Nanobody design against a DUF6129 family protein

The target was a DUF6129 family protein from Aeromonadaceae, or possibly one domain of it.

Target sequence: MAAISENLLVQIAAAVAKNGFDKAGRSTVQQQFPDIKLTYCLLDEMGPKEPFREYDGFSLFLVGNSDHCLSLTNILNEATGVVLAEE

Starting nanobody, numbered sequentially rather than by an antibody scheme: QVQLVESGGGLVQAGGSLRLSCAASGSDFDFHYMGWYRQAPGKERELVAAINLFGVRNYADSVKGRFTISRDNAKNTVYLQMNSLKPEDTAVYYCNFRTGGSSDPDEERQDYWGKGTPVTVSS

Backbone model:
């Protein structure tokens, strides 16, 4: 499992902001980060969970792997993926 | 093609309980979001409860502690247990299932709604 560094997180967020949330944009971003699981949703789907980072037009949550189950985490070095929640 | 079928609505006295069910039909059931909304006459549709692919549950403040959402992925079904019902809960309840937004760029975002199931809570 690949851990996410702060620098990688910055790169992911910048790519998402540049490419947007339509099918073409999601595909472009996933191609830039083929080893990171990217999950897209609407922000209202994340309910009361506080995002790890907030950006203009979207929020980012971290996904880790705990006992072989995907779960949300606030610990960057445990994260293997991100959720990109569109406002 | 996906069709959503609600059941479990009806007339109930205040303080009573109902359990709503919403089942999806079709061969594909990769839903990342399942939820319940309601609309009373003259009001806008509002979120009641929803559950996402990580098991995060979101409840409207007006129903917290009284309503519980759950899902059964093997049956493509979401449930809403409604306890301690009040006349203010009177509305048509709609289920909403969403696809897309996964890491698969070929998945299209789709938003499916049921036809609604009426709930009337009498005093």
């Amino acid at each position: 499992m690949a851990a996410i560094s702060e620098n990688l997180l910055v790169q992911i967020a910048a790519a998402v902001a540049k490419n947007g949330f339509d099918k073409a944009g999601r595909s472009t971003v996933q191609q830039q980060f083929p080893d990171i699981k990217l999950t897209y949703c609407l922000l209202d789907e994340m309910g009361p969970k506080e995002p790890f980072r907030e950006y203009d037009g979207f929020s980012l949550f971290l996904v880790g792997n705990s006992d072989h189950c995907l779960s949300l985490t606030n610990i960057l070095n445990e994260a293997t993926g991100v959720v990109l929640a569109e406002e | 093609q996906v069709q959503l079928v609600e059941s479990g609505g009806g007339l109930v006295q205040a303080g009573g309980s109902l359990r709503l069910s919403c089942a999806a039909s079709g061969s594909d059931f990769d839903f990342h979001y399942m939820g319940w909304y309601r609309q009373a006459p003259g009001k806008e549709r509002e979120l009641v409860a929803a559950i996402n692919l990580f098991g995060v549950r979101n409840y409207a403040d007006s129903v917290k502690g009284r309503f519980t959402i759950s899902r059964d992925n093997a049956k493509n079904t979401v449930y809403l247990q409604m306890n301690s019902l009040k006349p203010e809960d009177t509305a048509v309840y709609y289920c909403n299932f969403r696809t897309g937004g996964s890491s698969d760029p070929d998945e299209e975002r789709q938003d499916y709604w049921g036809k609604g199931t009426p709930v009337t809570v009498s005093s």

All structures and binding effects here were predicted, not measured, and may be mistaken.

The first candidate, Tyr33→Arg in the nanobody's CDR1, was predicted to reduce affinity for the target. Tyr33 had rested against target Glu45, and with arginine no reliable binding pose emerged. A positive charge might seem suited to an acidic neighbour, but it apparently could not stand in for the aromatic ring.

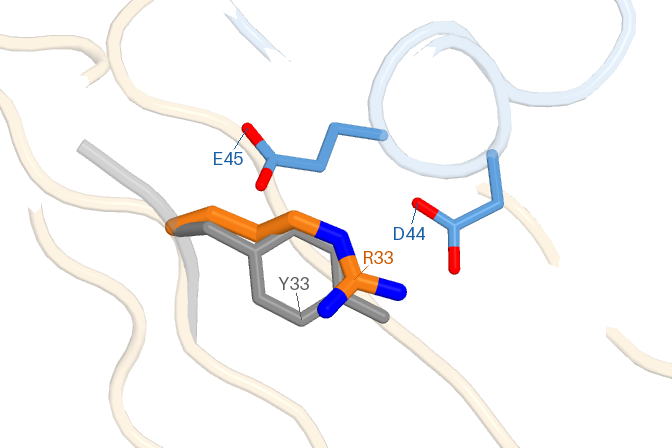
Tyr33→Arg laid onto the earlier pose, with the old side chain in gray, the new one in orange and target Asp44 and Glu45 in blue. These views use one predicted model apiece and draw its polar contacts as dashes; the text counts only contacts that most of the models share.

Taken on its own, Glu107→Asp in CDR3 appeared binding-neutral in the predictions and was not kept. Both residues hydrogen-bonded to target Arg26 through their backbone, which probably explained why a shorter side chain mattered little.

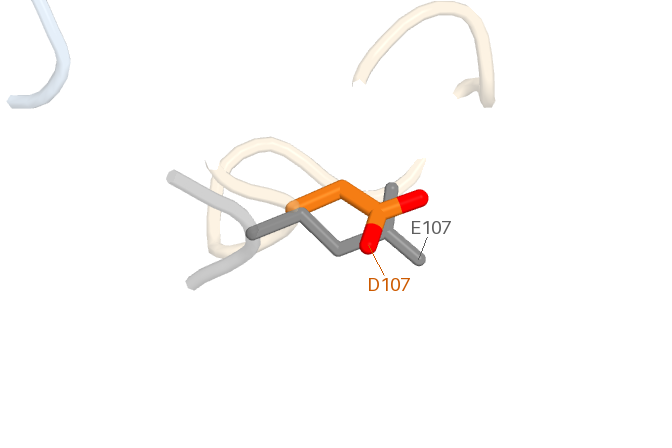
Close-up of Glu107→Asp.

The Asn52→Lys + Arg98→Val + Ser103→Tyr candidate was expected to bind far less tightly than the starting design. Asn52 in CDR2 had hydrogen-bonded to the backbone of target Glu45. In CDR3, Arg98 had formed salt bridges with target Asp44 and Glu45, and Ser103 had paired backbones with target Leu38. The variant could not be placed with confidence. Losing the salt bridges was a plausible cause, though no replacement was tested alone.

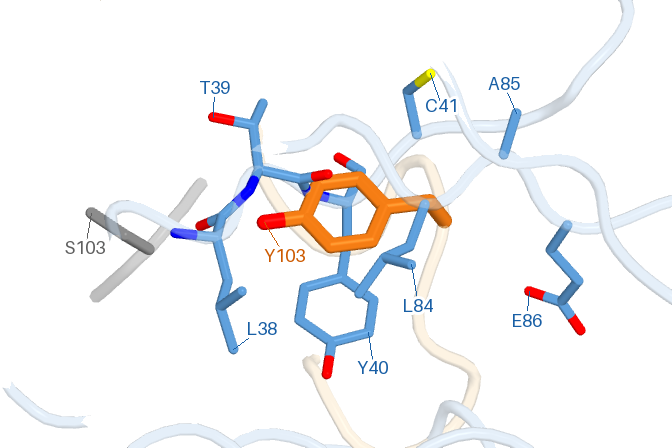
Ser103→Tyr laid onto the earlier pose, near target Leu38 to Cys41 and Leu84 to Glu86.

The replacements Asn52→Leu + Phe54→Met + Arg109→Tyr lowered predicted affinity. They removed the side chain that bonded to target Glu45, the CDR2 ring that lay against target Val63, Leu72 and Val83, and the CDR3 charge that paired with target Glu86. Any of these losses could have mattered, and there was no dependable pose to distinguish them.

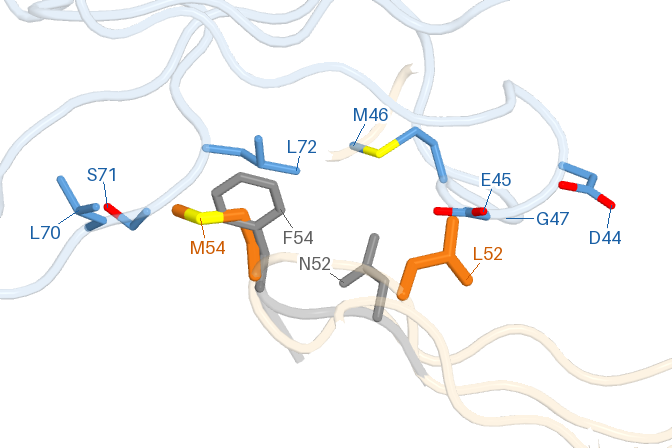
Phe54→Met and Asn52→Leu laid onto the earlier pose, near target Asp44 to Gly47 and Leu70 to Leu72.

By itself, Ser102→Thr in CDR3 appeared to favor binding in the model. Serine had only grazed target Leu38 and Tyr40, whereas threonine took over from binder Gly101 in pairing backbones with Tyr40. Binder Ser103 lost its bond to target Leu38, while binder Arg109 settled against target Leu42 and no longer sat near the like charge of target Arg26. The branched threonine may have nudged the loop into a more suitable shape. This became the best design so far.

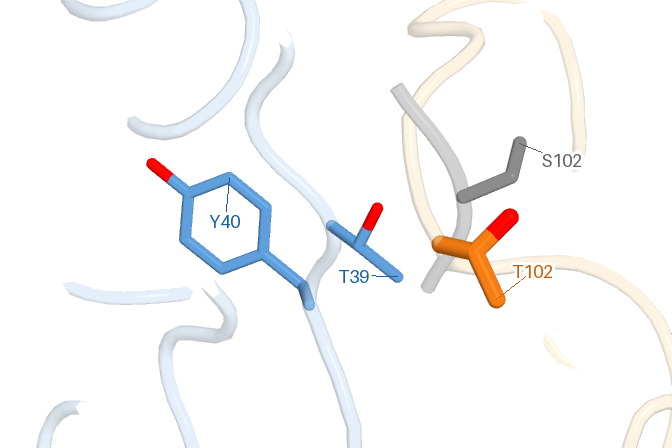
Ser102→Thr beside target Thr39 and Tyr40.

The Arg57→Ile candidate was expected to bind about as well as the best design so far, which stayed unchanged. Either residue at this CDR2 position merely brushed target Pro48, so neither charge nor hydrophobicity seemed to have much to act on.

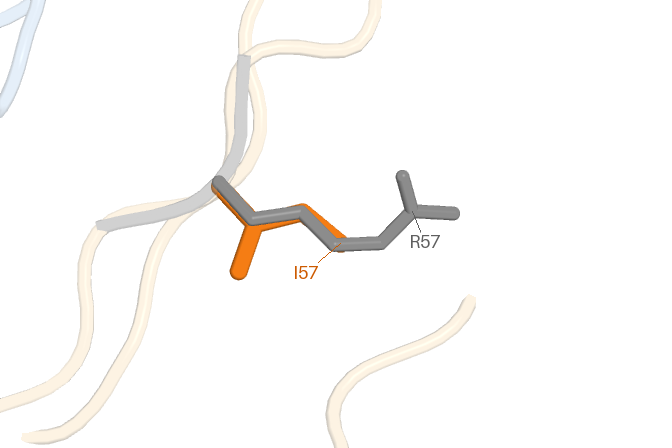
Close-up of Arg57→Ile.

The replacements His32→Phe + Glu107→Thr greatly enhanced predicted affinity, and both were carried forward. His32 in CDR1 had hydrogen-bonded to target Glu45, whereas phenylalanine nestled against target Thr39, Cys41, Glu45 and Met46. The sulfur-containing side chains and neighbouring carbon atoms there probably suited a nonpolar ring. Thr107 kept the backbone bond to target Arg26. Elsewhere, binder Arg109 gained a salt bridge with target Glu45, and the bond to target Tyr40 passed back to binder Gly101. This candidate alone could not divide the credit between the replacements.

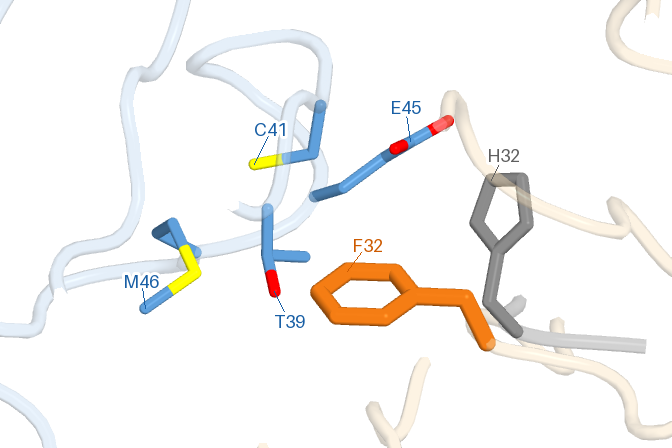
His32→Phe among target Thr39, Cys41, Glu45 and Met46.

On its own, Tyr33→His was computed to disfavor binding strongly. Histidine still leaned on target Glu45 as tyrosine had, but binder Phe54 lost contact with target Met46. The larger ring may have helped to position its neighbours, although the contacts did not fully explain so large a drop.

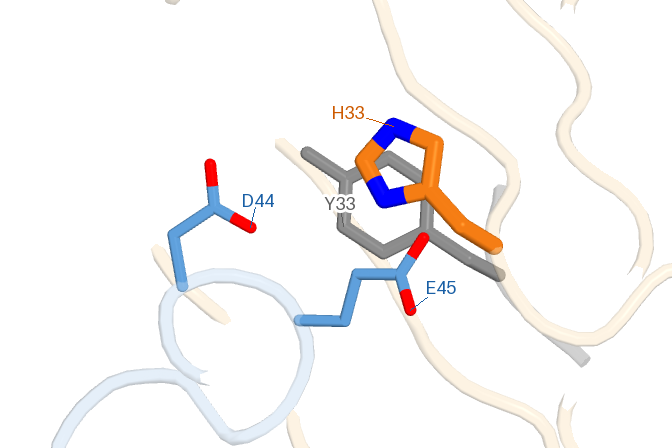
Tyr33→His beside target Asp44 and Glu45.

The Leu53→Val candidate was predicted to bind more tightly than the best design so far and took its place. Neither residue at this CDR2 position made lasting contact with the target, but binder Pro105 gained packing and a backbone hydrogen bond with target Arg26. The benefit was presumably indirect.

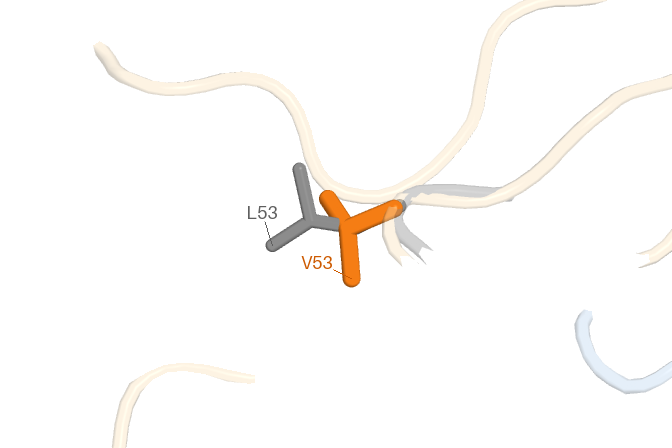
Close-up of Leu53→Val.

The replacements Arg57→Ile + Gly100→Ala + Ser103→Gly raised predicted affinity and were all retained. Positions 57 and 100 stayed at the fringe of the interface. Ser103 had pressed against target Lys37 and Leu38, while glycine only skimmed the surface around target Arg26, Gln30 and Leu38. Binder Thr102 gained a backbone bond to target Arg26, and binder Pro105 left that residue to lie against target Lys23. Since Arg57→Ile had been neutral earlier, the gain more likely came from the CDR3 pair, perhaps because moving a flexible glycine let the loop settle differently.

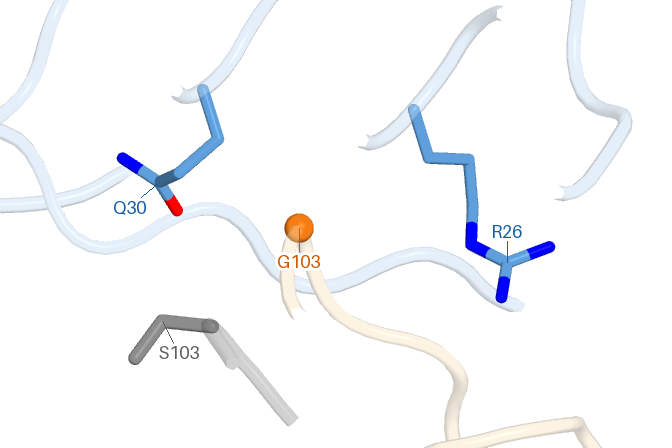
Ser103→Gly near target Arg26 and Gln30, with the old binder laid onto the new pose.

Taken alone, Ile57→Thr appeared neutral for modelled binding, so isoleucine stayed. Threonine made the same glancing contact with target Pro48, again suggesting that this position was indifferent to side-chain chemistry.

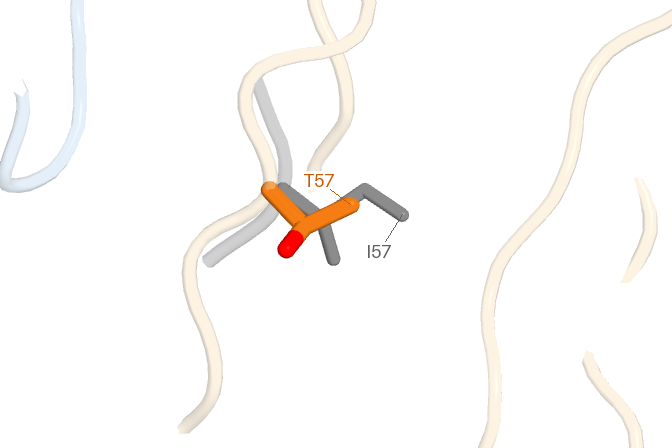
Close-up of Ile57→Thr.

The Phe32→Thr candidate was expected to bind less tightly than the best design so far. Where the ring had covered target Thr39, Cys41, Glu45 and Met46, threonine scarcely reached Glu45. Binder Phe54 and Val56 picked up contacts with target Thr39 and Met46, respectively, but these apparently did not make up for the missing ring.

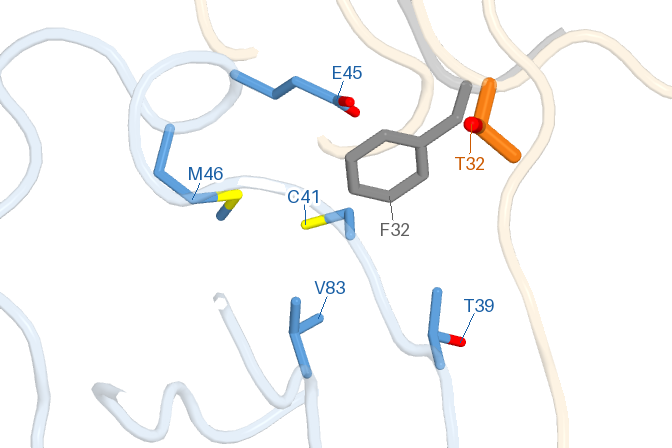
Phe32→Thr with target Thr39, Cys41, Glu45, Met46 and Val83.

The Phe32→Asn replacement sharply reduced predicted affinity. Asparagine held none of the ring's contacts, and binder Asn58 came away from target Gly47. A small polar amide was probably a poor match for this patch, and even a new salt bridge between binder Asp30 and target Lys37 did not compensate.

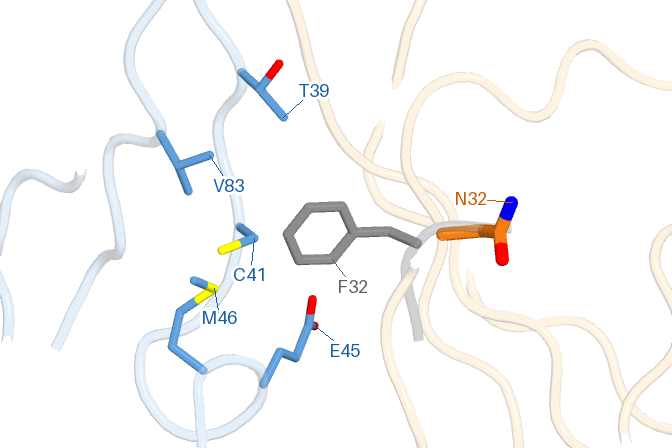
Phe32→Asn with target Thr39, Cys41, Glu45, Met46 and Val83.

By itself, Phe32→His, a return to the starting residue, appeared to disfavor binding in the predictions. The smaller, more polar ring lay against target Cys41 and Glu45 but no longer against Thr39 or Met46. This reversal suggested that phenylalanine had supplied at least part of the earlier gain from His32→Phe + Glu107→Thr.

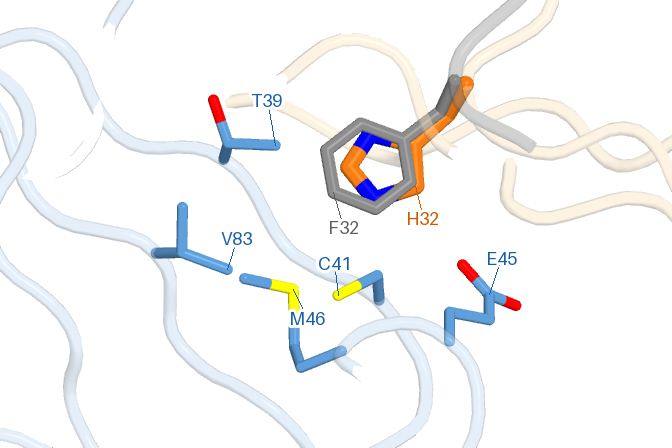
Phe32→His with target Thr39, Cys41, Glu45, Met46 and Val83.

The Phe32→Tyr candidate was predicted to bind far less tightly than the best design so far. Tyrosine kept the packing with target Thr39 and Cys41 but lost that with Glu45 and Met46. Its only addition was a hydroxyl, so the site may have lacked either room or a hydrogen-bond partner for that group. Aromatic character alone did not seem sufficient.

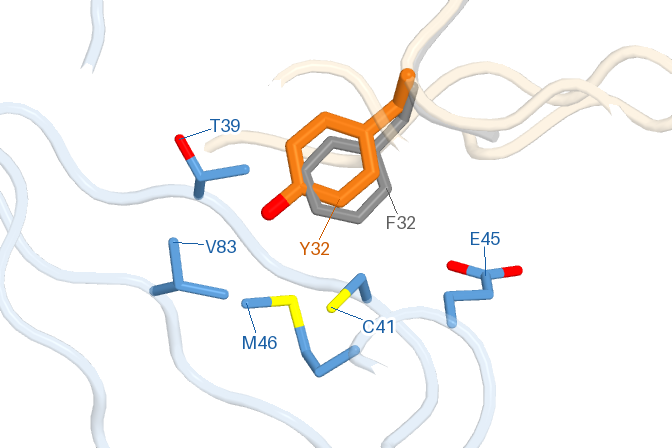
Phe32→Tyr with target Thr39, Cys41, Glu45, Met46 and Val83.

The replacements Gly101→Ser + Thr107→Gly + Arg109→Val greatly reduced computed affinity. The pose shifted, and position 101 traded its backbone bond with target Tyr40 for contact with target Cys41 and a hydrogen bond to Glu45. Positions 107 and 109 let go of target Arg26 and Leu42, and binder Phe32 and Phe54 both lost some packing. New interactions, including a salt bridge from binder Asp104 to target Arg26, did not offset this. The original CDR3 contacts may together have kept the aromatic residues of the other loops in register.

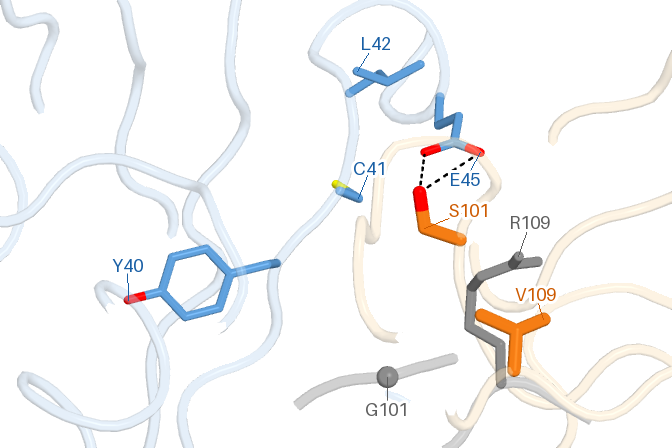
Gly101→Ser and Arg109→Val near target Tyr40, Cys41, Leu42 and Glu45, with the old binder laid onto the new pose.

Taken together, Thr102→Ser + Gly103→Asp + Pro105→Val appeared to disfavor binding in the model. Asp103 came to rest against target Ser27 and Gln30, but Ser102 lacked the backbone bond to target Arg26, and Val105 lost proline's contact with target Lys23. Glycine and proline both strongly influence backbone shape, so a changed loop conformation was plausible, though no single replacement could be blamed.

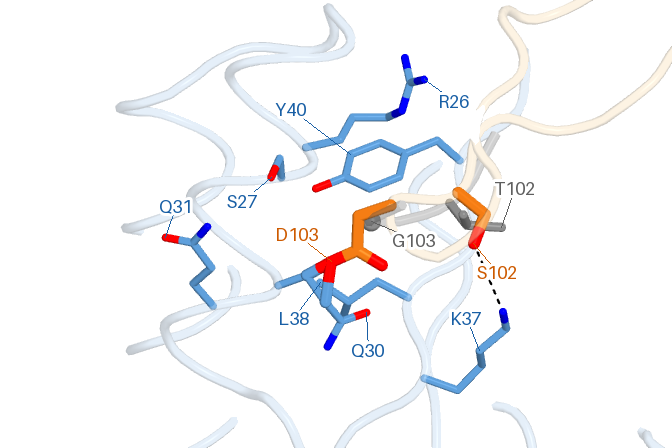
Gly103→Asp and Thr102→Ser near target Arg26, Ser27, Gln30, Lys37 and Leu38.

The best design overall carried His32→Phe + Leu53→Val + Arg57→Ile + Gly100→Ala + Ser102→Thr + Ser103→Gly + Glu107→Thr. It was predicted to bind far better than the starting nanobody, and its interface was modelled with confidence.

Final sequence: QVQLVESGGGLVQAGGSLRLSCAASGSDFDFFYMGWYRQAPGKERELVAAINVFGVINYADSVKGRFTISRDNAKNTVYLQMNSLKPEDTAVYYCNFRTAGTGDPDTERQDYWGKGTPVTVSS

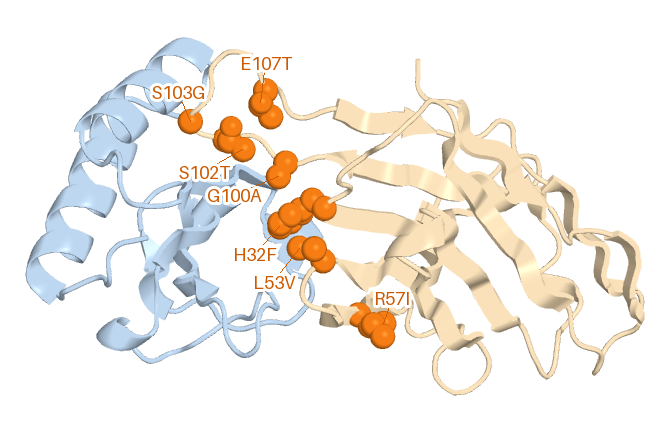
The whole final complex, with the target in pale blue, the binder in pale orange and the side chains that differ from the start as orange spheres.

The predictions favored a binder that combined nonpolar rings with polar contacts around the target's acidic residues. The clearest preference was for phenylalanine at binder position 32, against target Thr39, Cys41, Glu45 and Met46. Tyrosine was preferred at position 33, also against Glu45. Binder Phe54 covered a largely hydrophobic patch of target Met46, Val63, Leu70, Ser71, Leu72 and Val83, while binder Arg98 paired with target Asp44 and Glu45, and binder Asn52 bonded to the Glu45 backbone. These last residues looked worth keeping, although they were only changed in combinations.

Further along CDR3, the predictions seemed to favor a loop shape that offered the backbone of Gly101 to target Tyr40 and those of Thr102 and Thr107 to target Arg26. That loop also carried Ala100 and Gly103, with Pro105 against target Lys23, Glu108 paired with target Arg26 and Arg109 against target Leu42. In CDR2, valine was preferred to leucine at position 53, and position 57 tolerated charged, nonpolar and polar residues alike. The changes to avoid, by these predictions, were smaller or more polar residues at position 32, including tyrosine, arginine or histidine at position 33, and combinations that stripped away the contacts of CDR2 or CDR3, even when new ones formed elsewhere.